# Tuning a nanobody against an aldehyde-activating protein

The target is an aldehyde-activating protein from Rhodobacterales.

Target sequence: MTMAGTTEGGCLCGKVRYTLATAPECYGACHCGMCRKFSGGIELGLEVPPGGITWTGEENIGTFSSSEWAERGFCKLCGSSLYWKLTAEGPMQGLLSLSAGSLDSLEGLTFNNEVYVDHMQGDHAFADNDKRNRMTEADVMAMVAAGGEAH

Starting nanobody, numbered sequentially along the chain: QVQLQESGGGLVQPGGSLRLSCAASGFTISDYNMYWVRQAPEKGLEWVSTISAKTGKAYYKDSVKGRFTVSRDNAKNTLYLQMNSLKPEDAAQYYCAKGGEYWRLFYFMRYLLKYRGQGTQVTVSS

Modelled complex:
């Protein structure tokens, strides 16, 4: 294994497991309100392309349609937050933001990004925040718009 | 295979202007989103701007919007960044980077660092 971390993970109780097709290299924090409420804290996540994850125990995944274009998945047996998934039709349909905490190991992954930093609540600053790319909501919207135009 | 070479950096006074160039080889820049990113000493990599492969439309980090303009010359396979009204906080090593097949919020900054040039230094003196 490289410094990219593990390709396997799952929920706390073990009834939902997964394998990633590609080892992740990094993860980031999302300070937005929906992520905070879903995860119970600052969400640490990483993105998995459509088709990049293979599940075991998928029947134990509960879902919540958090908007007309997205759903959030969790283990319905133990409550572990697992993902946010883009369901809207388009080239990015099926893009998945996976809870980094659901990976079996974070070794080798770089914490390099924080988004929605203008929505941060309280004094929940990470150490060495100058070492990361920090984006406001406006920055995220601009970057997403650029990405949605590719392919 | 993929090669990117940035140039055009230098020392300017606050309010000054610079034009950065990024010569690309090993791929066609119009087939990929292209990025400008920057890194100040002892700070993390920061996204600055993107130009869309499909439409040529440009997008900017809010702090540089209105001051920076990205463009490309597909015939020369070259990306440009025109920087106007430069401020001390713009001082950094600037890199152009080749995007992948699609954008990813948390993953791509490390990916962009892998597919970038050596950078060109922009210094803004007081």
């Amino acid at each position: 294994m490289t410094m990219a971390g593990t390709t396997e993970g799952g929920c706390l109780c073990g009834k939902v497991r997964y394998t990633l097709a590609t080892a992740p290299e990094c993860y980031g924090a999302c300070h937005c309100g929906m992520c905070r409420k879903f995860s119970g804290g600052i969400e640490l996540g990483l993105e998995v392309p459509p088709g990049g994850i293979t599940w075991t125990g998928e029947e134990n995944i509960g879902t919540f349609s958090s908007s007309e274009w997205a759903e959030r998945g969790f283990c319905k047996l133990c409550g572990s937050s697992l993902y946010w998934k883009l369901t809207a039709e388009g080239p990015m349909q099926g893009l998945l933001s996976l809870s980094a905490g659901s990976l079996d190991s974070l070794e080798g992954l770089t914490f390099n990004n924080e988004v929605y930093v203008d929505h941060m609540q309280g004094d929940h600053a990470f150490a060495d925040n100058d070492k990361r790319n920090r984006m406001t909501e406006a920055d995220v919207m601009a970057m997403v718009a650029a990405g949605g135009e590719a392919h | 295979q993929v090669q990117l070479q940035e140039s055009g950096g230098g020392l300017v006074q606050p309010g000054g202007s610079l034009r950065l160039s990024c010569a690309a080889s090993g791929f066609t820049i119009s087939d990929y989103n292209m990025y400008w990113v920057r890194q100040a000493p002892e700070k993390g990599l920061e996204w600055v701007s993107t130009i869309s492969a499909k439409t040529g439309k440009a997008y900017y980090k809010d702090s540089v919007k209105g001051r920076f303009t990205v463009s490309r010359d597909n015939a020369k396979n070259t990306l440009y960044l025109q920087m106007n009204s430069l401020k001390p906080e713009d001082a950094a090593q600037y890199y152009c980077a080749k995007g992948g097949e699609y954008w990813r919020l948390f993953y791509f900054m490390r990916y962009l660092l892998k597919y970038r040039g050596q950078g060109t230094q922009v210094t803004v003196s007081s």

Every structure and binding outcome here is a prediction from a modeled interface, not a measurement.

## CDR3 and CDR2 along the target's C-terminal helix

The starting nanobody is our template until a variant improves on it. Its CDR3 residue W103 rests against target M143 and V144. Would the mutation W103Y loosen its grip?

Result: Yes, the predicted grip loosens. The variant cannot be placed reliably, but tyrosine's smaller ring may cover this hydrophobic patch less well.

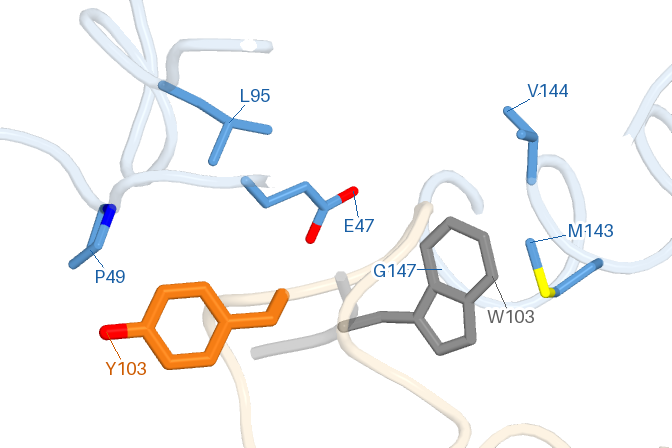
W103Y, with the old side chain gray, the new one orange and target residues, including M143 and V144, blue. The close-ups each come from a single predicted structure, whose polar contacts are dashed; only those that persist from model to model count as bonds in the text.

Binder M109 lies against target N133. Does pairing M109F with W103Y give better affinity than the template has?

Result: No, predicted affinity is poorer, and no dependable pose emerges. W103Y loses ground alone, so we learn only that M109F does not rescue it.

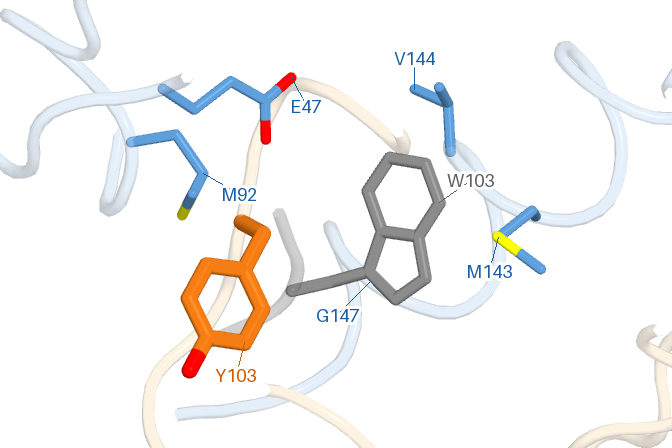
W103Y in the double variant, laid onto the template's pose near target M143 and V144.

Binder E101 has no consistent partner on the target. Does E101Y lose or gain affinity?

Result: Neither, by prediction, so the template stays. Y101 reaches target M92, while binder L45 gains a backbone hydrogen bond with target N133 and binder S52 engages target A146. Extra contacts need not add up to a benefit.

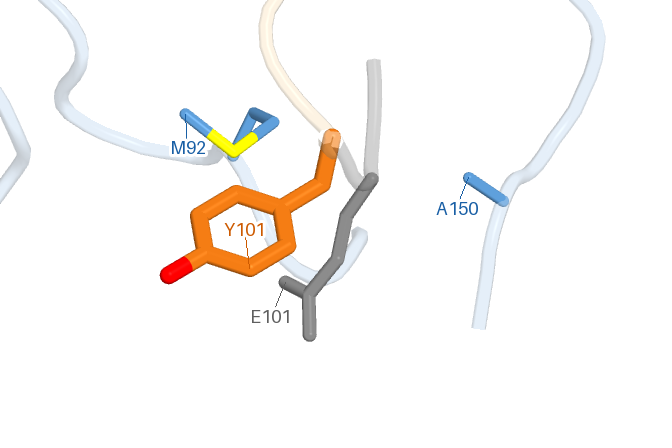
E101Y near target M92 and A150, with the old binder laid onto the new pose.

In CDR2, Y59 lies across target A142, A145, A146 and E149, hydrogen-bonding to the last. Would Y59I weaken the hold?

Result: Yes, the predicted hold is far weaker, with no trustworthy pose. Alanines leave a flat helix face, which probably suits a broad ring better than a branched side chain. Isoleucine also lacks the hydroxyl.

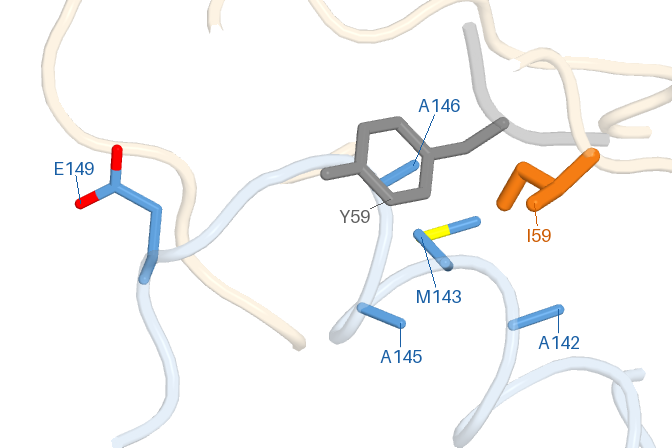
Y59I beside target A142, A145, A146 and E149.

## CDR3 at the strands and loops, CDR1 and CDR2 at the helix

Binder F106 sits against the target's strand residues G28, A29, G45 and V115. Does F106S improve affinity?

Result: No, computed affinity falls. The pose is uncertain, but serine is probably too small to fill the space over these glycines and small hydrophobic residues.

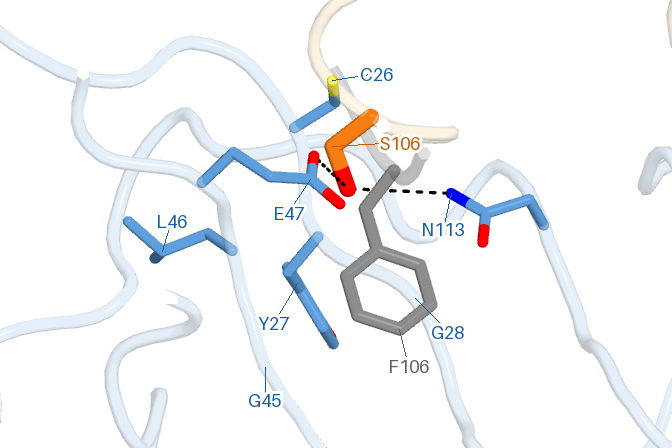
F106S near target G28, G45 and E47.

Binder R110 leans on target loop residues E25 and C26. Is affinity lost or gained with R110N?

Result: It is gained in the prediction, and this variant becomes the template. N110 keeps touching target C26 and hydrogen-bonds to E25. Arginine might seem the natural partner for glutamate, but it formed no salt bridge here, and the shorter amide appears better placed.

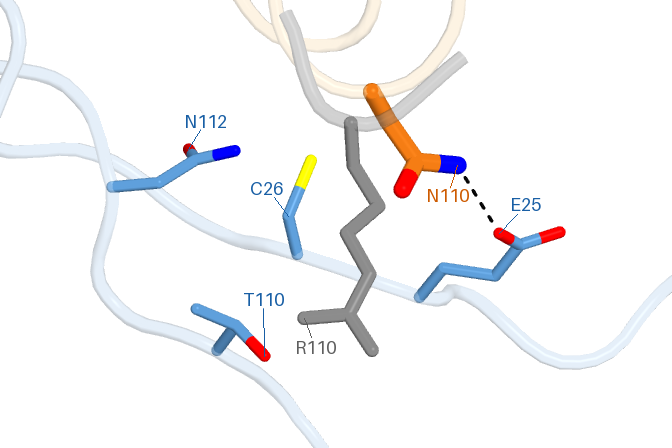
R110N beside target E25 and C26.

In this template, S52 has no lasting target contact, while F106 touches target G28, G45, E47 and V115 and bonds to E47 through its backbone. Would S52Y together with F106Y loosen the grip?

Result: Yes, the modeled grip loosens greatly, and no reliable pose is found. Either tyrosine could crowd its site, and the pair does not tell us which matters.

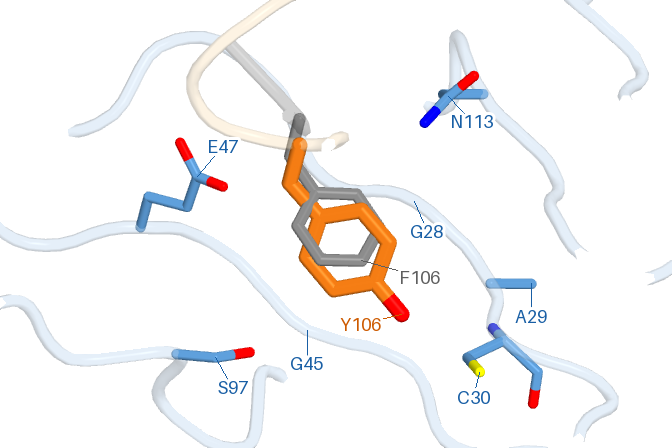
F106Y among target G28, G45, E47 and S97.

Binder Y59 still covers target A142, A145 and A146. Does Y59E bind better than the template?

Result: No, it is predicted to bind far worse, and its placement is unresolved. With both a hydrophobic and a charged replacement faring badly, tyrosine's flat shape probably matters.

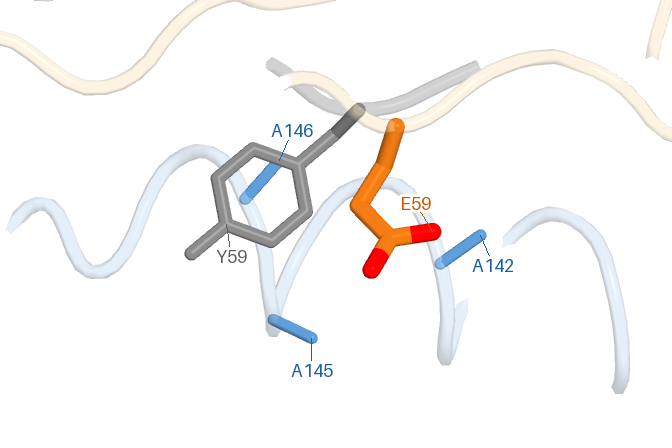
Y59E facing target A142, A145 and A146.

In CDR1, N33 only grazes target A146, G147 and E149. Does N33K lose or gain affinity?

Result: It loses predicted affinity. K33 brushes target A146 and G147 and forms no salt bridge with E149. Such faint contacts do not explain the loss.

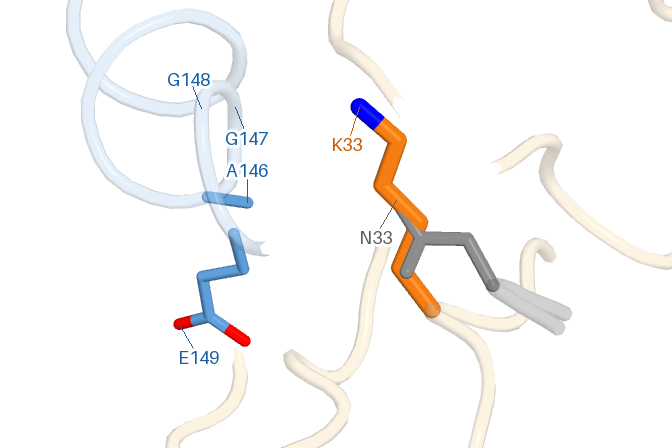
N33K near target A146, G147 and E149.

## The center of CDR3

Binder W103 now rests on target V144 and G147. Would the W103A variant lose grip?

Result: Yes, its grip is expected to loosen. A103 retains only the contact with target G147. As with tyrosine, a smaller side chain seems unable to replace tryptophan's broad hydrophobic surface.

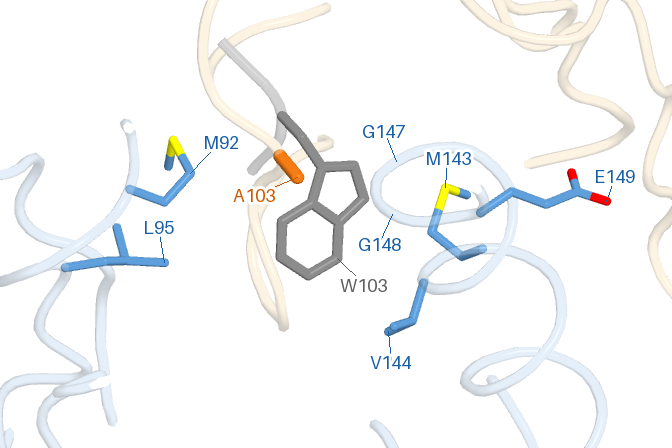
W103A beside target M143, V144 and G147.

Binder F106 spans target G28, G45, E47 and V115. Does F106N offer better affinity?

Result: No, predicted affinity is far poorer. N106 hydrogen-bonds to the backbone of target G45 and touches L46. Elsewhere, binder T55 meets target E149, and binder D62 comes close to the like-charged target D139. Taken with the serine variant, this suggests that small polar groups cannot substitute for the ring's packing.

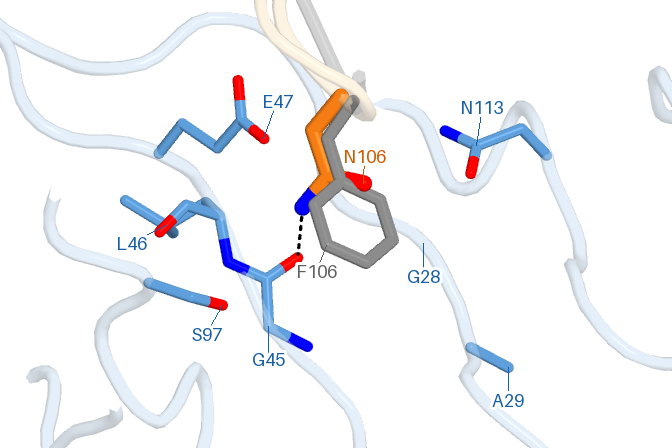
F106N among target G28, G45, L46 and E47.

Binder Y107 lies against target E47 and hydrogen-bonds to its backbone. Does Y107G lose or gain affinity?

Result: It gains predicted affinity and joins R110N in the template. G107 bonds to target E47 through its own backbone. Binder F106 trades target V115 for C30, and binder W103 leaves target G147. Glycine's flexibility may let the loop settle more comfortably against the strand.

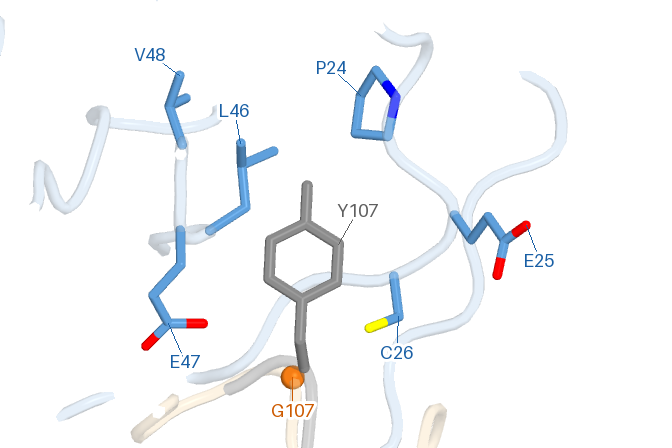
Y107G near target E25, C26 and E47.

## Beside the target's tail

Binder E101 now just skims target E149 and A150. Would E101D loosen the grip?

Result: No, the predicted grip stays about the same, and the template keeps E101. The shorter aspartate finds no regular partner. Like the tyrosine variant, it suggests that this position contributes little.

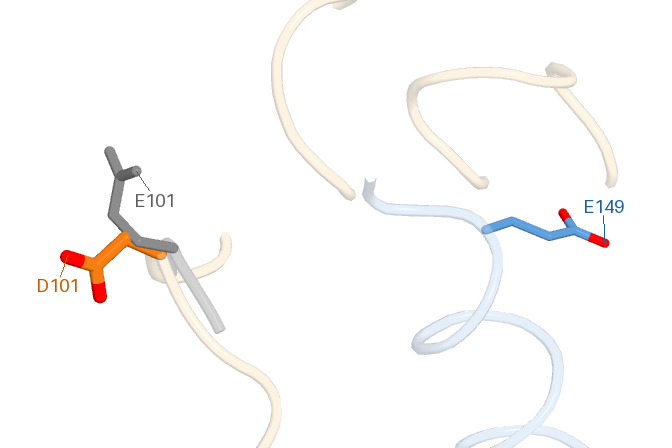
E101D near target E149.

In CDR2, K54 makes glancing contact with target H151. Does K54F give better affinity than the template has?

Result: No, computed affinity is poorer. F54 makes no sustained contact, while binder Y35 loses target M143 and binder F108 loses target M135. An exposed edge may suit lysine better, though the cause of those distant losses is unclear.

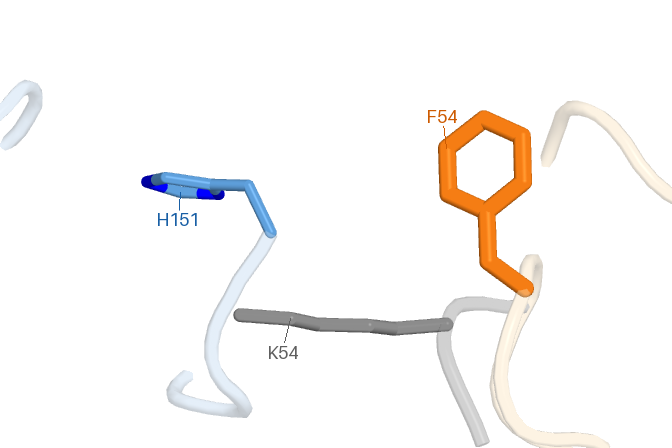
K54F near target H151.

## Around the target's methionines and helix

Binder F108 nestles against target M135 and M143. Is affinity lost or gained with F108N?

Result: It is lost, according to the prediction. N108 hydrogen-bonds to target N112 instead. Binder Y35 also loses target M143, and binder F106 loses target A29 and C30. The new bond probably cannot repay the lost hydrophobic packing.

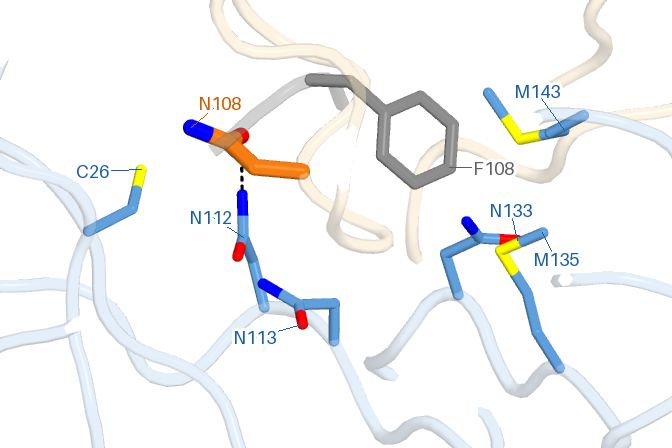
F108N among target N112, M135 and M143.

Binder R104 lies against target E47, and F108 against the two methionines. Would R104F combined with F108L weaken the hold?

Result: No, the predicted hold tightens, and both mutations enter the template. F104 touches target E47, P49 and L95, while L108 keeps M143. Binder F106 regains target V115 and adds a backbone hydrogen bond to N113, but leaves C30 and L46. Binder Y35 loses target M143. The new ring may bury more nonpolar surface while leucine keeps its site hydrophobic, but neither mutation can be credited alone.

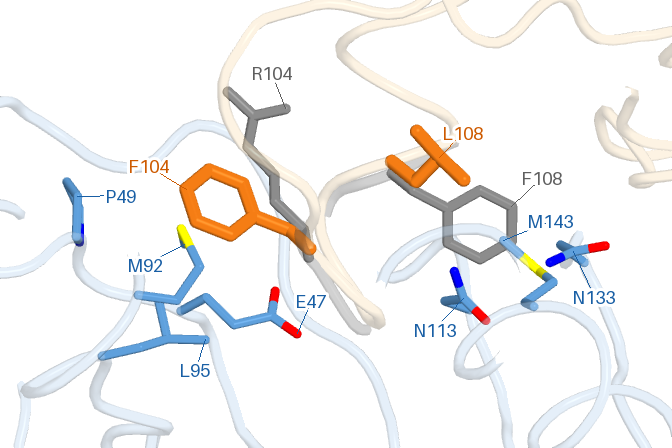
R104F and F108L with target E47, P49, L95 and M143.

In CDR2, S52 now hydrogen-bonds to target E149. Does S52T improve affinity?

Result: No, predicted affinity is about equal, so the template keeps serine. T52 presses against target A146 and E149 without that bond, while binder K57 gains a salt bridge to target E149. These changes may offset one another.

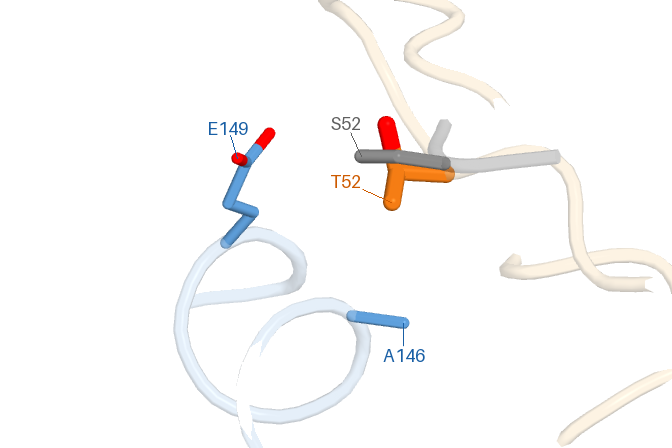
S52T beside target A146 and E149.

## What this target wants from a binder

The best design carries R104F, Y107G, F108L and R110N. Its interface is modeled with confidence, and it is predicted to bind far better than the starting nanobody.

Final sequence: QVQLQESGGGLVQPGGSLRLSCAASGFTISDYNMYWVRQAPEKGLEWVSTISAKTGKAYYKDSVKGRFTVSRDNAKNTLYLQMNSLKPEDAAQYYCAKGGEYWFLFGLMNYLLKYRGQGTQVTVSS

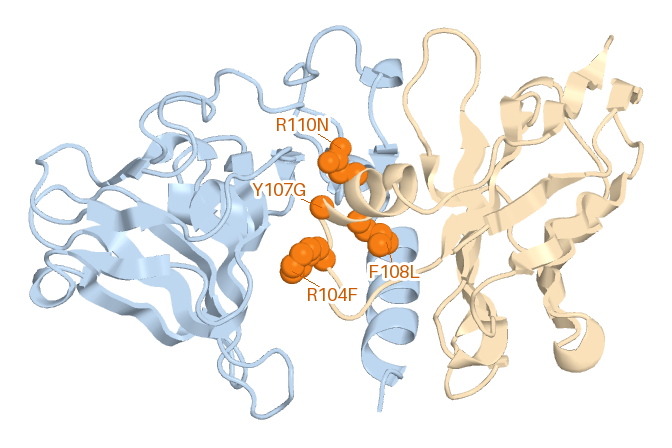
The whole final complex, with the target pale blue, the binder pale orange and side chains that differ from the start as orange spheres.

The predictions favor three aromatic anchors on the binder: Y59 on the target helix's alanine face, W103 on target M143 and V144, and F106 over the strands at target G28 and G45. Every smaller replacement tried at these positions lowers predicted affinity, even one that adds a hydrogen bond.

Around the anchors, they favor glycine at binder position 107 and asparagine at 110, bonding to target E47 and E25 respectively. They also favor the hydrophobic pair F104 and L108, the first reaching target P49 and L95 and the second M143. Binder framework residues, including W47 and K61, add contacts around target N133 to D139, though no variant tests them.

Binder position 101 tolerates tyrosine or aspartate, and 52 accepts threonine, without predicted gain. The predictions argue against lysine at 33, phenylalanine at 54, asparagine at 108 and tyrosines at 52 and 106 together, and above all against giving up the rings at 59 and 106.